The target is a TerB family tellurite resistance protein from Ignavibacteriota.

Target sequence: MELTYKDKSEFLRGFLTLIRKDGAICNYERKMALIIGRHFGFAEDFCIEALDTLLENEYISEAPPVFSNREVARYFISETYNILEQIHELSLAELKWLDSVSQANHIDRRNFPFLLQLSENY

Starting binder sequence: QTPEEMMEEIEEKAQDMEEEYDELKAEASEDDEEAAAAIEAFIFFMLMELFRLVFKAIRIFRRQNSPEAEEILDKMFDIVDKVARRVSQ

Co-folded model of the target and the binder:
Amino acid sequence: MELTYKDKSEFLRGFLTLIRKDGAICNYERKMALIIGRHFGFAEDFCIEALDTLLENEYISEAPPVFSNREVARYFISETYNILEQIHELSLAELKWLDSVSQANHIDRRNFPFLLQLSENY
Amino acid sequence: QTPEEMMEEIEEKAQDMEEEYDELKAEASEDDEEAAAAIEAFIFFMLMELFRLVFKAIRIFRRQNSPEAEEILDKMFDIVDKVARRVSQ
């Protein structure tokens, strides 16, 4: 799977948006984001300013990430679901947001069994 | 899962992934575009797997609010950061 620079940016932004939904981003999560951003090739001062902006702005954009191809998007949705499910922190808001990522990237939600329950609960 | 078990898991995973990385690098010839692309893809998946383990630990230890968690998390971050620096040159 090959990622563009924009894919890496969207991946990081999407992950931070998702984990922000269940509370403020803690210092350890901030540290993790900085390490990830450095290895994606982002300048450290750019990442610090972006994270500080996210922490200060209560009205953070919830726009779903849009990736260069469906393979990257499918990976993002599956991995973030698996992480949150394993730690029992998966909320309805997070499921709905992951569904919005699927829609924004033109992926049929039937590719993700965990999203099908949203259709029954509308 | 205990902090010690999580620490063992990330140490083992990091070691396994570094060994596979070294094998890929050793087998790659200079100017081999297919090998370079395979190594880059492996680096991405390796780092994402390590970050997944760190994130899991952050969330579990955050709920427990344990003083011991800070030391373990620092060690886990050191492992991942060292691996990431090594493969990023």
């Amino acid at each position: 799977m090959e990622l563009t620079y924009k894919d890496k940016s969207e991946f990081l932004r999407g992950f931070l948006t998702l984990i922000r939904k269940d509370g403020a981003i803690c210092n350890y999560e901030r540290k993790m984001a900085l390490i990830i951003g450095r290895h994606f090739g982002f300048a450290e001062d750019f990442c610090i300013e972006a994270l500080d902006t996210l922490l200060e702005n209560e009205y953070i954009s919830e726009a779903p990430p849009v990736f260069s191809n469906r393979e990257v998007a499918r990976y993002f949705i599956s991995e973030t679901y698996n992480i949150l499910e394993q730690i029992h922190e998966l909320s309805l808001a997070e499921l709905k947001w992951l569904d919005s990522v699927s829609q924004a990237n033109h992926i049929d939600r039937r590719n993700f069994p965990f999203l099908l329950q949203l259709s029954e609960n509308y | 899962q205990t902090p010690e078990e999580m620490m063992e898991e990330i140490e083992e995973k990091a070691q396994d992934m570094e060994e596979e990385y070294d094998e890929l690098k050793a087998e790659a010839s200079e100017d081999d575009e297919e090998a370079a692309a395979a190594i880059e893809a492996f680096i991405f998946f390796m780092l994402m797997e390590l970050f997944r383990l760190v994130f899991k630990a952050i969330r579990i230890f955050r709920r427990q609010n344990s003083p011991e968690a800070e030391e373990i998390l620092d060690k886990m971050f050191d492992i991942v950061d060292k691996v990431a620096r090594r493969v990023s040159q």

All structures and effects on binding described here come from computer predictions, not from measurements.

## Mutant 1: F55L, D81N

Binder Phe55 packs against target Phe15, Ile19, Glu29, Met32, Ile83 and Leu84, and binder Asp81 forms a salt bridge with target Arg38. What do F55L and D81N do together?

Predicted binding is weaker, so the starting design stays. Leu55 reaches only target Met32, Ile83 and Ile87, and neutral Asn81 just grazes Ile35 and Arg38. Either the smaller hydrophobic side chain or the missing salt bridge could be responsible.

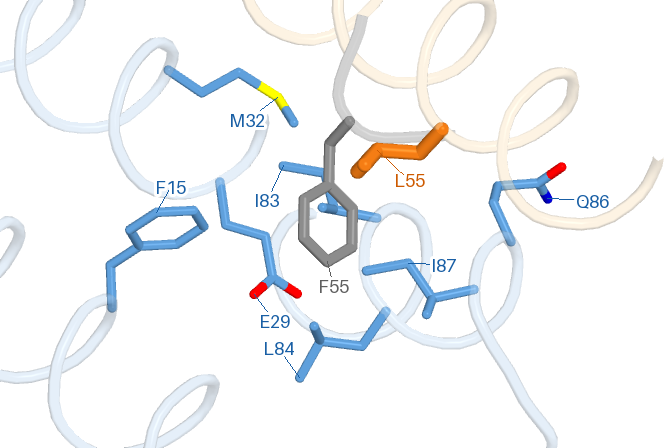
F55L is shown near target Phe15, Met32, Ile83 and Ile87, with the old side chain gray, the new one orange and target residues blue. Throughout, dashed lines are the polar contacts of just the one model drawn; the discussion ignores those that don't recur across predictions.

## Mutant 2: F45W

Phe45, on the binder's second helix, rests against target Met1 and Tyr75. How does the larger ring of F45W fare?

The calculation disfavors it, and it is dropped. Trp45 keeps Tyr75 but loses Met1, and farther along the helix, binder Arg52 and Arg59 lose hydrogen bonds to the target. The bulkier ring may shift how the helix sits.

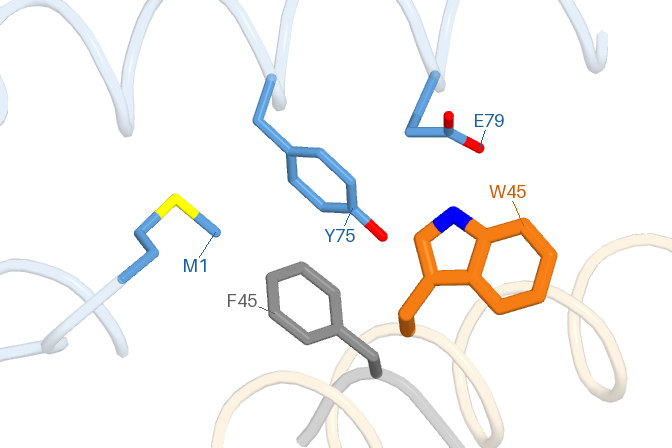
F45W is shown with target Met1, Tyr75 and Glu79.

## Mutant 3: R85Y

Arg85, on the binder's third helix, lies close to another positive charge, target Arg38. What happens when R85Y removes that pairing?

Predicted binding is about the same, and the starting design stays. Tyr85 makes no lasting contact with the target. The neighboring like charges probably cost little, perhaps because water screens them.

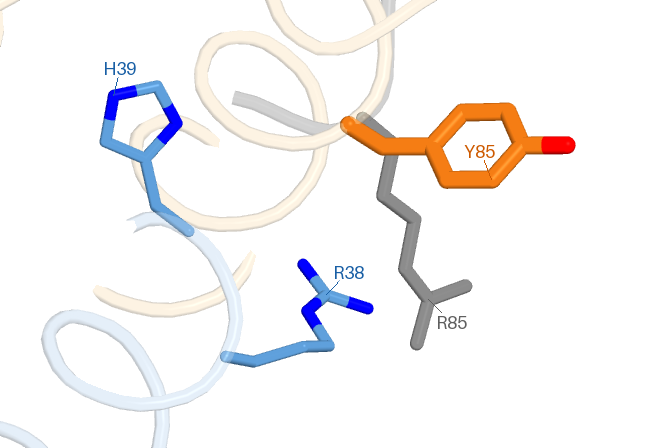
R85Y is shown with target Arg38 and His39.

## Mutant 4: K56Q

Binder Lys56 packs against target Ile87. What does a neutral amide do here in K56Q?

It is expected to enhance affinity, and this mutant becomes the best design so far. Gln56 keeps the Ile87 contact and adds hydrogen bonds to target Gln86 and the backbone of Ile83. An amide can both donate and accept hydrogen bonds, which probably suits these polar groups better than lysine does.

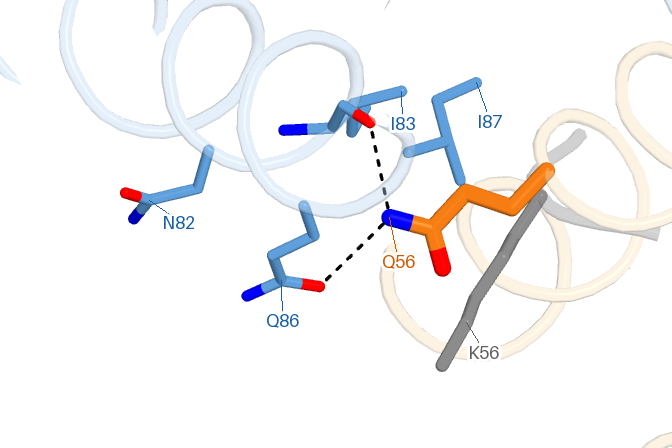
K56Q is shown with target Asn82, Ile83, Gln86 and Ile87.

## Mutant 5: E49D, F55E, R59E

Binder Glu49 has no stable target contact, while Phe55 sits in a largely hydrophobic patch. Binder Arg59 forms salt bridges with target Asp22, Glu29 and Glu89, hydrogen-bonds to the Ile19 backbone and packs on Ile87. How do E49D, F55E and R59E fare together?

The mutant ranks far lower and is discarded. The prediction cannot place it on the target with confidence, so its contacts are unknown. Burying a charge at 55 and facing acid with acid at 59 are both plausible causes.

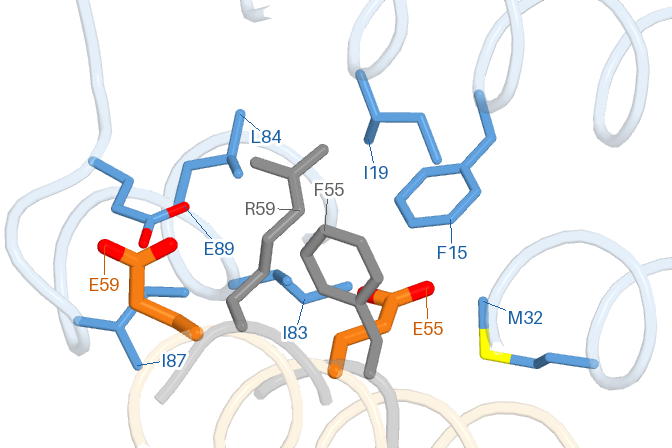
F55E and R59E are laid onto the earlier design's pose, near target Phe15, Ile19, Met32, Ile83 and Glu89.

## Mutant 6: E70V, F77A

Binder Glu70 only brushes target Tyr28, whereas binder Phe77 packs against Tyr28, Lys31, Met32 and Ile35. What follows from E70V with F77A?

Predicted binding is much weaker, and neither replacement is kept. Val70 still just brushes Tyr28, and Ala77 hardly reaches Lys31, Met32 and Ile35. The space left by the missing ring is the likelier cause, though the pair does not separate the two effects.

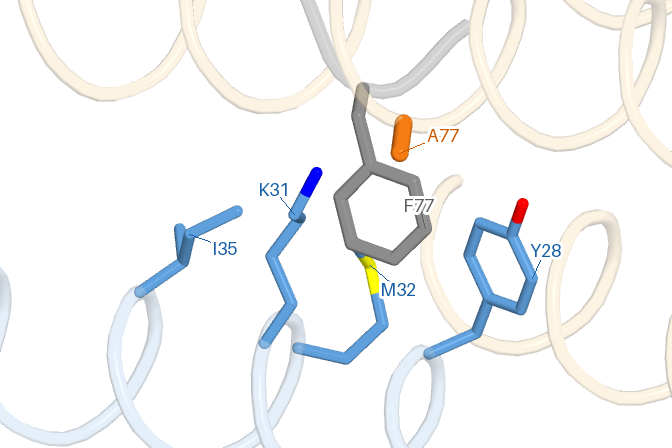
F77A is shown with target Tyr28, Lys31, Met32 and Ile35.

## Mutant 7: F45L, R59Y, D74M

In the binder, Phe45 touches target Met1 and Tyr75, Arg59 pairs with the target's acidic cluster, and Asp74 hydrogen-bonds to target Tyr28. What is the effect of F45L, R59Y and D74M?

The calculation strongly disfavors the set, so it is dropped. Leu45 touches only Tyr75, Tyr59 only Ile87, and Met74 packs on Tyr28 without the hydrogen bond. Losing the Arg59 salt bridges may matter most, but every replacement here gives something up.

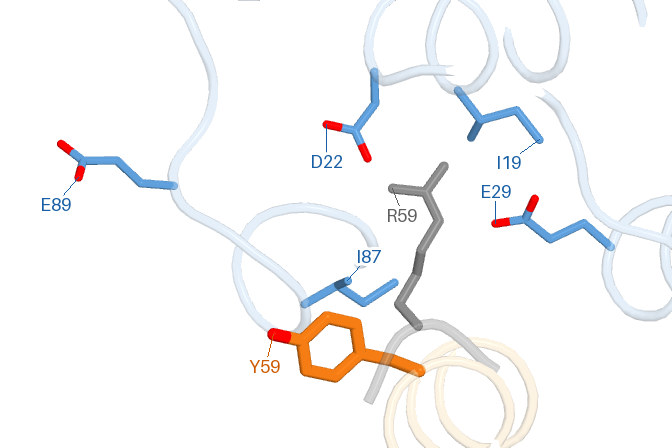
R59Y is shown with target Ile19, Asp22, Glu29, Ile87 and Glu89.

## Mutant 8: E34A

Glu34, on the binder's second helix, has no lasting contact with the target. Does E34A make a difference?

It is expected to reduce affinity and is not kept. Ala34 makes no stable contact either, so the contacts do not explain this result.

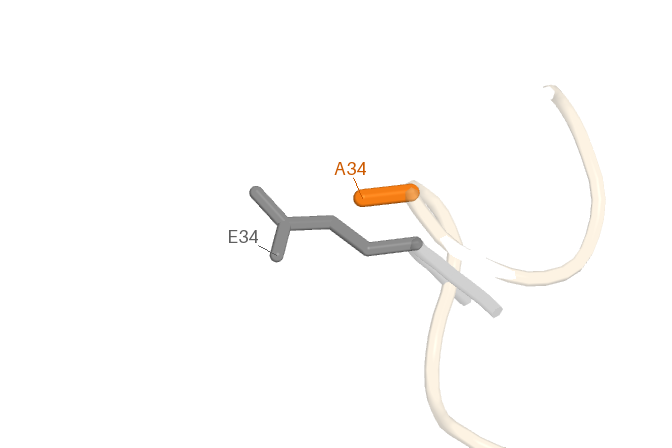
E34A is shown with no target residue close enough to draw.

## Mutant 9: F45I, F55W, I60F

Binder Phe45 lies against target Met1 and Tyr75, Phe55 against the patch around target Met32 and Ile83, and Ile60 against target Ile87. How do F45I, F55W and I60F compare?

They rank far below the best design so far and are discarded. Ile45 only skims its partners, Trp55 gains Ile87 but loses Phe15 and Leu84, and Phe60 has no stable contact. Binder Gln56 also loses its hydrogen bonds. Shape probably matters here as well as hydrophobicity, though no one replacement can be blamed.

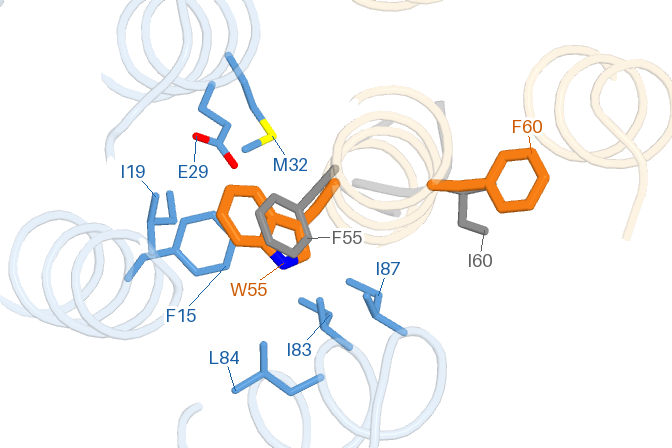
F55W and I60F are shown with target Phe15, Ile19, Met32, Ile83, Leu84 and Ile87.

## Mutant 10: F77M

The ring of binder Phe77 covers target Tyr28, Lys31, Met32 and Ile35. What does a flexible hydrophobic chain do there in F77M?

Predicted binding is far weaker, so Phe77 stays. Met77 keeps Lys31 and Met32 but loses Tyr28 and Ile35, and binder Phe55 slips off target Ile83 and Leu84. This single replacement suggests that the site needs a broad, rigid ring, in line with the earlier alanine mutant.

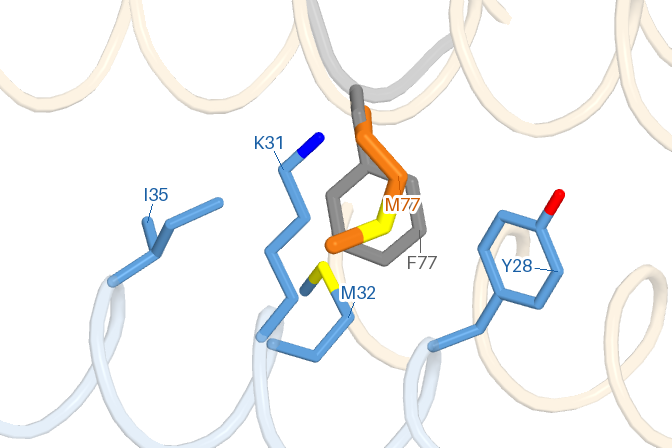
F77M is shown with target Tyr28, Lys31, Met32 and Ile35.

## Mutant 11: I43K, L47I, F77K

Binder Ile43 grazes target His39, Leu47 packs against it, and Phe77 covers the patch from target Tyr28 to Ile35. What comes of I43K, L47I and F77K?

The mutant is strongly disfavored by the calculation and is dropped. No reliable bound arrangement emerges. Lys77 would remove the ring and put a positive charge beside target Lys31, a likely problem, although the other replacements may contribute.

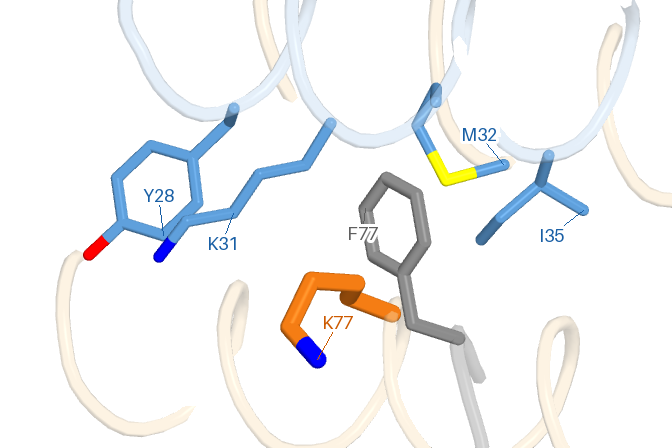
F77K is shown with target Tyr28, Lys31, Met32 and Ile35.

## Mutant 12: R85K

In the best design so far, binder Arg85 packs against target Arg38 despite their like charges. Does R85K change the prediction?

The ranking is essentially unchanged, and Arg85 stays. Lys85 keeps both the packing and the charge pairing. As with tyrosine, the identity of this side chain seems to matter little.

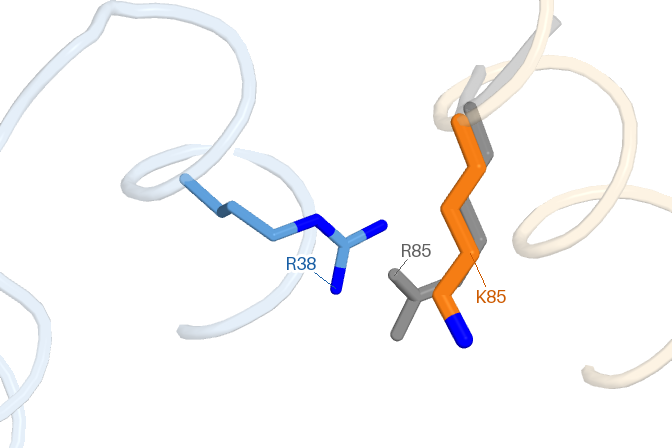
R85K is shown beside target Arg38.

## Mutant 13: L73I

Leu73, on the binder's third helix, packs against target Tyr28. What happens when L73I moves the side chain's branch point?

Predicted binding is stronger, and this mutant, carrying Gln56 and Ile73, becomes the best design so far. Ile73 still packs on Tyr28. Elsewhere, binder Ala37 meets target Glu2, binder Glu40 forms a salt bridge with target Lys8, and binder Ile43 packs on target His39, while some other packing is lost, including binder Met48 on target Phe40. The local contact does not explain the gain, which may come from a shift in how the binder sits.

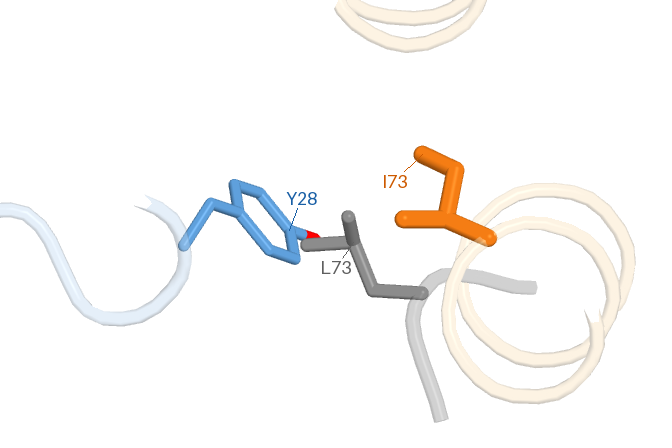
L73I is shown beside target Tyr28.

## Mutant 14: A37R, I43S

Binder Ala37 now touches target Glu2, and binder Ile43 packs against target His39. How does A37R with I43S fare?

The calculation favors the pair, and both join the best design so far. Arg37 keeps the packing on Glu2 and adds a salt bridge to it, while Ser43 hardly reaches His39. The new charge pair is a plausible reason, but neither replacement is tested alone.

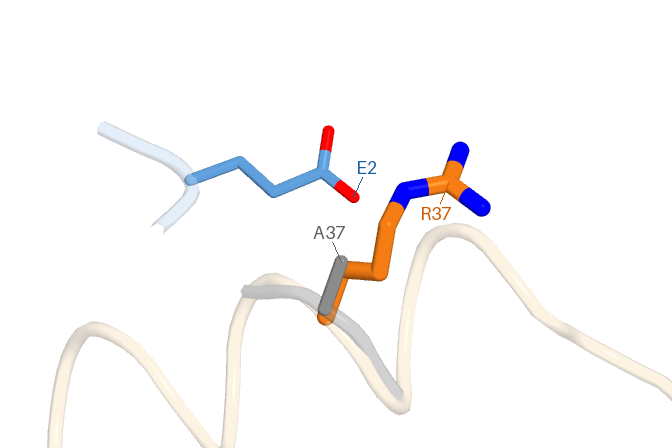
A37R is shown beside target Glu2.

## Mutant 15: F44Y, F61P, V87L

Binder Phe44 packs against target Leu3, Phe11, His39, Phe40 and Tyr75. Binder Phe61 has no stable target contact, and binder Val87 just brushes His39. What do F44Y, F61P and V87L do?

They are expected to reduce affinity sharply and are not kept. Tyr44 retains only Leu3 and Phe40, Pro61 makes no lasting contact, and Leu87 still only brushes His39. The added hydroxyl may fit poorly among the target's rings, and proline, which lacks a backbone NH, may disrupt the second helix.

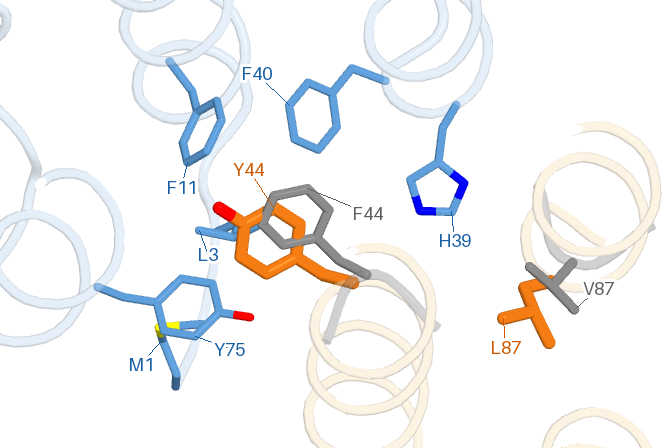
F44Y and V87L are shown with target Leu3, Phe11, His39, Phe40 and Tyr75.

## Mutant 16: Q1M

Gln1, in the loop that starts the binder, has no stable target contact. What is the effect of Q1M?

Predicted binding stays about level, and Gln1 is retained. The new methionine also makes no lasting contact, probably because this end lies away from the interface.

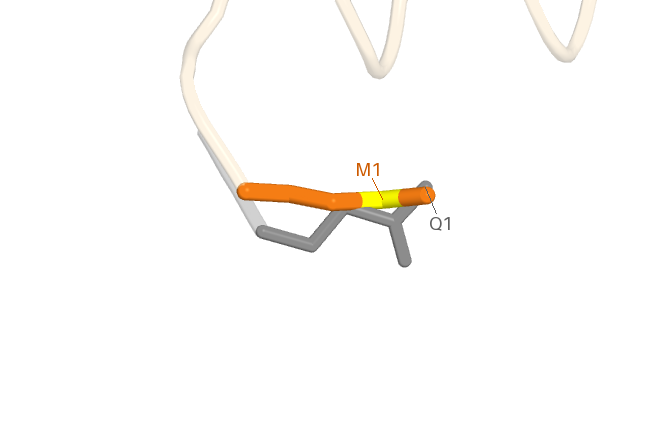
Q1M is shown with no target residue near enough to draw.

## Mutant 17: F61M, R62Q, S88T

Binder Phe61 makes no lasting target contact, Arg62 hydrogen-bonds to the backbone of target Ile87, and Ser88 hydrogen-bonds to target His39. What do F61M, R62Q and S88T do together?

The mutant ranks higher and becomes the best design so far. Met61 has no stable contact, and Gln62 loses the hydrogen bond, only skimming target Tyr28 and Ile87. Thr88 keeps its hydrogen bond and now also packs on His39. Threonine's extra methyl group may help, though the credit belongs to the set.

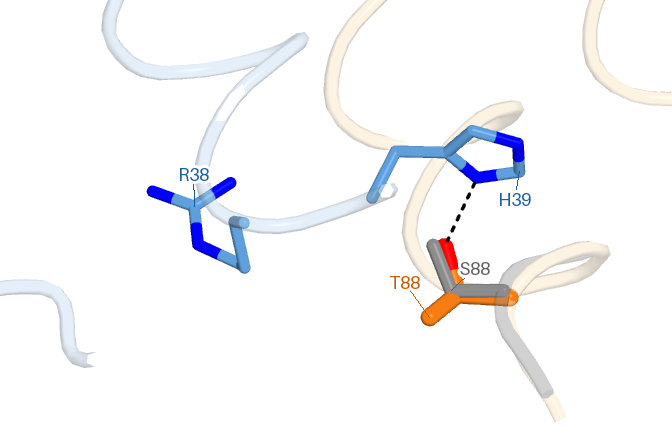
S88T is shown with target Arg38 and His39.

## Mutant 18: F44W

Binder Phe44 now nestles among target Met1, Leu3, Phe11, Phe40 and Tyr75. How does the larger ring of F44W fare?

Predicted binding is weaker, so Phe44 stays. Trp44 keeps all those partners and adds target Ile36 and His39, while binder Gln56 loses its packing on target Gln86. The added contacts do not explain the drop. Since the tyrosine mutant also ranks lower, the pocket may have little room for more than phenylalanine.

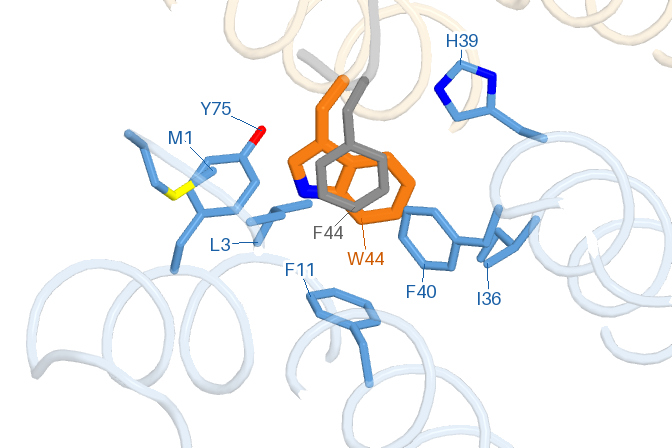
F44W is shown with target Met1, Leu3, Phe11, Ile36, His39, Phe40 and Tyr75.

## Mutant 19: E27A, E34A, R85Q

Binder Glu27, on the first helix, and Glu34 have no stable target contacts, while Arg85 lies against target Arg38. What follows from E27A, E34A and R85Q?

The calculation shows no clear preference, and none is kept. Ala27 makes no lasting contact, Ala34 grazes target Glu2, and Gln85 grazes Arg38. Removing the like charge again brings no evident benefit. E34A ranks lower on its own in an earlier design, so its effect may depend on context.

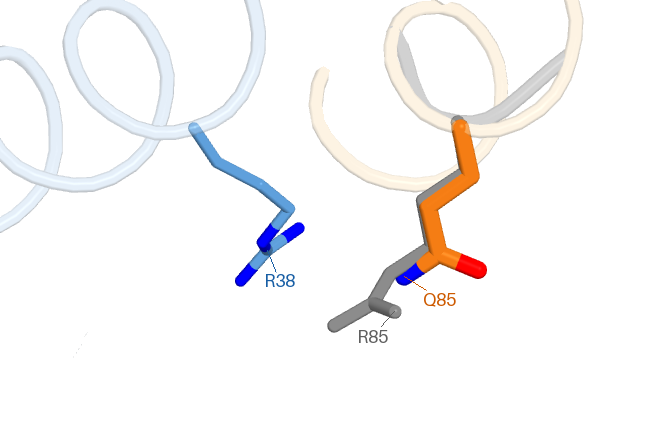
R85Q is shown beside target Arg38.

## The final design

The best design overall is mutant 17, which carries A37R, I43S, K56Q, F61M, R62Q, L73I and S88T. It ranks far above the starting design, and its interface is predicted with confidence.

Final binder sequence: QTPEEMMEEIEEKAQDMEEEYDELKAEASEDDEEAARAIEAFSFFMLMELFRLVFQAIRIMQRQNSPEAEEIIDKMFDIVDKVARRVTQ

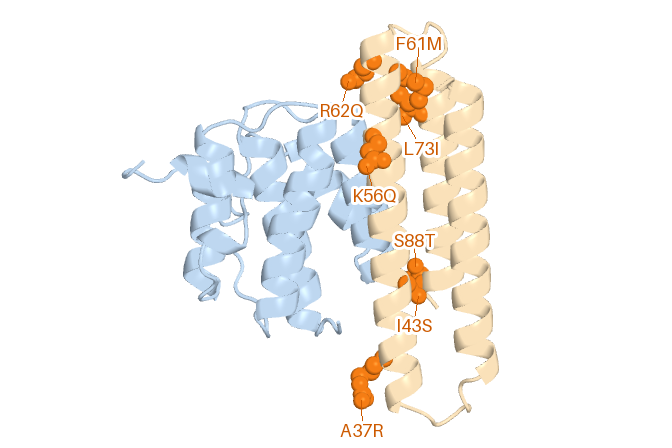
The final complex is shown with the target pale blue, the binder pale orange and the side chains that differ from the start as orange spheres.

## What this target wants

The predictions favor a hydrophobic core on the binder's second and third helices, with phenylalanine at its key positions. In the final model, binder Phe44 fills the pocket of target Met1, Leu3, Phe11, Phe40 and Tyr75. Phe55 lies against target Tyr28, Met32, Ile83, Gln86 and Ile87, and Phe77 against Tyr28 and Lys31. Single replacements support phenylalanine at 44, 45 and 77, while the evidence at 55 comes from combined ones. Binder Leu47, Met48, Phe51 and Ile58 extend the packing, and isoleucine is favored over leucine at 73.

Around this core, the predictions favor complementary polar groups. Binder Arg37 pairs with target Glu2, Glu40 with Lys8, Arg52 with Glu79, Arg59 with Glu85, Asp74 with Lys31, and Asp81 with Arg38. Binder Thr88 hydrogen-bonds to target His39. Glutamine is favored over lysine at 56, although in the final model it only packs on target Gln86. Several partners shift between models, so the general chemistry is a safer guide than any exact pairing.

The calculations disfavor tryptophan at binder positions 44 and 45 and methionine at 77. Mutants that put a charge at 55 or 77, remove Arg59 or place proline in the second helix also rank far lower, though each carries other replacements too. The changes tried at binder positions 1 and 85 make little difference to predicted binding.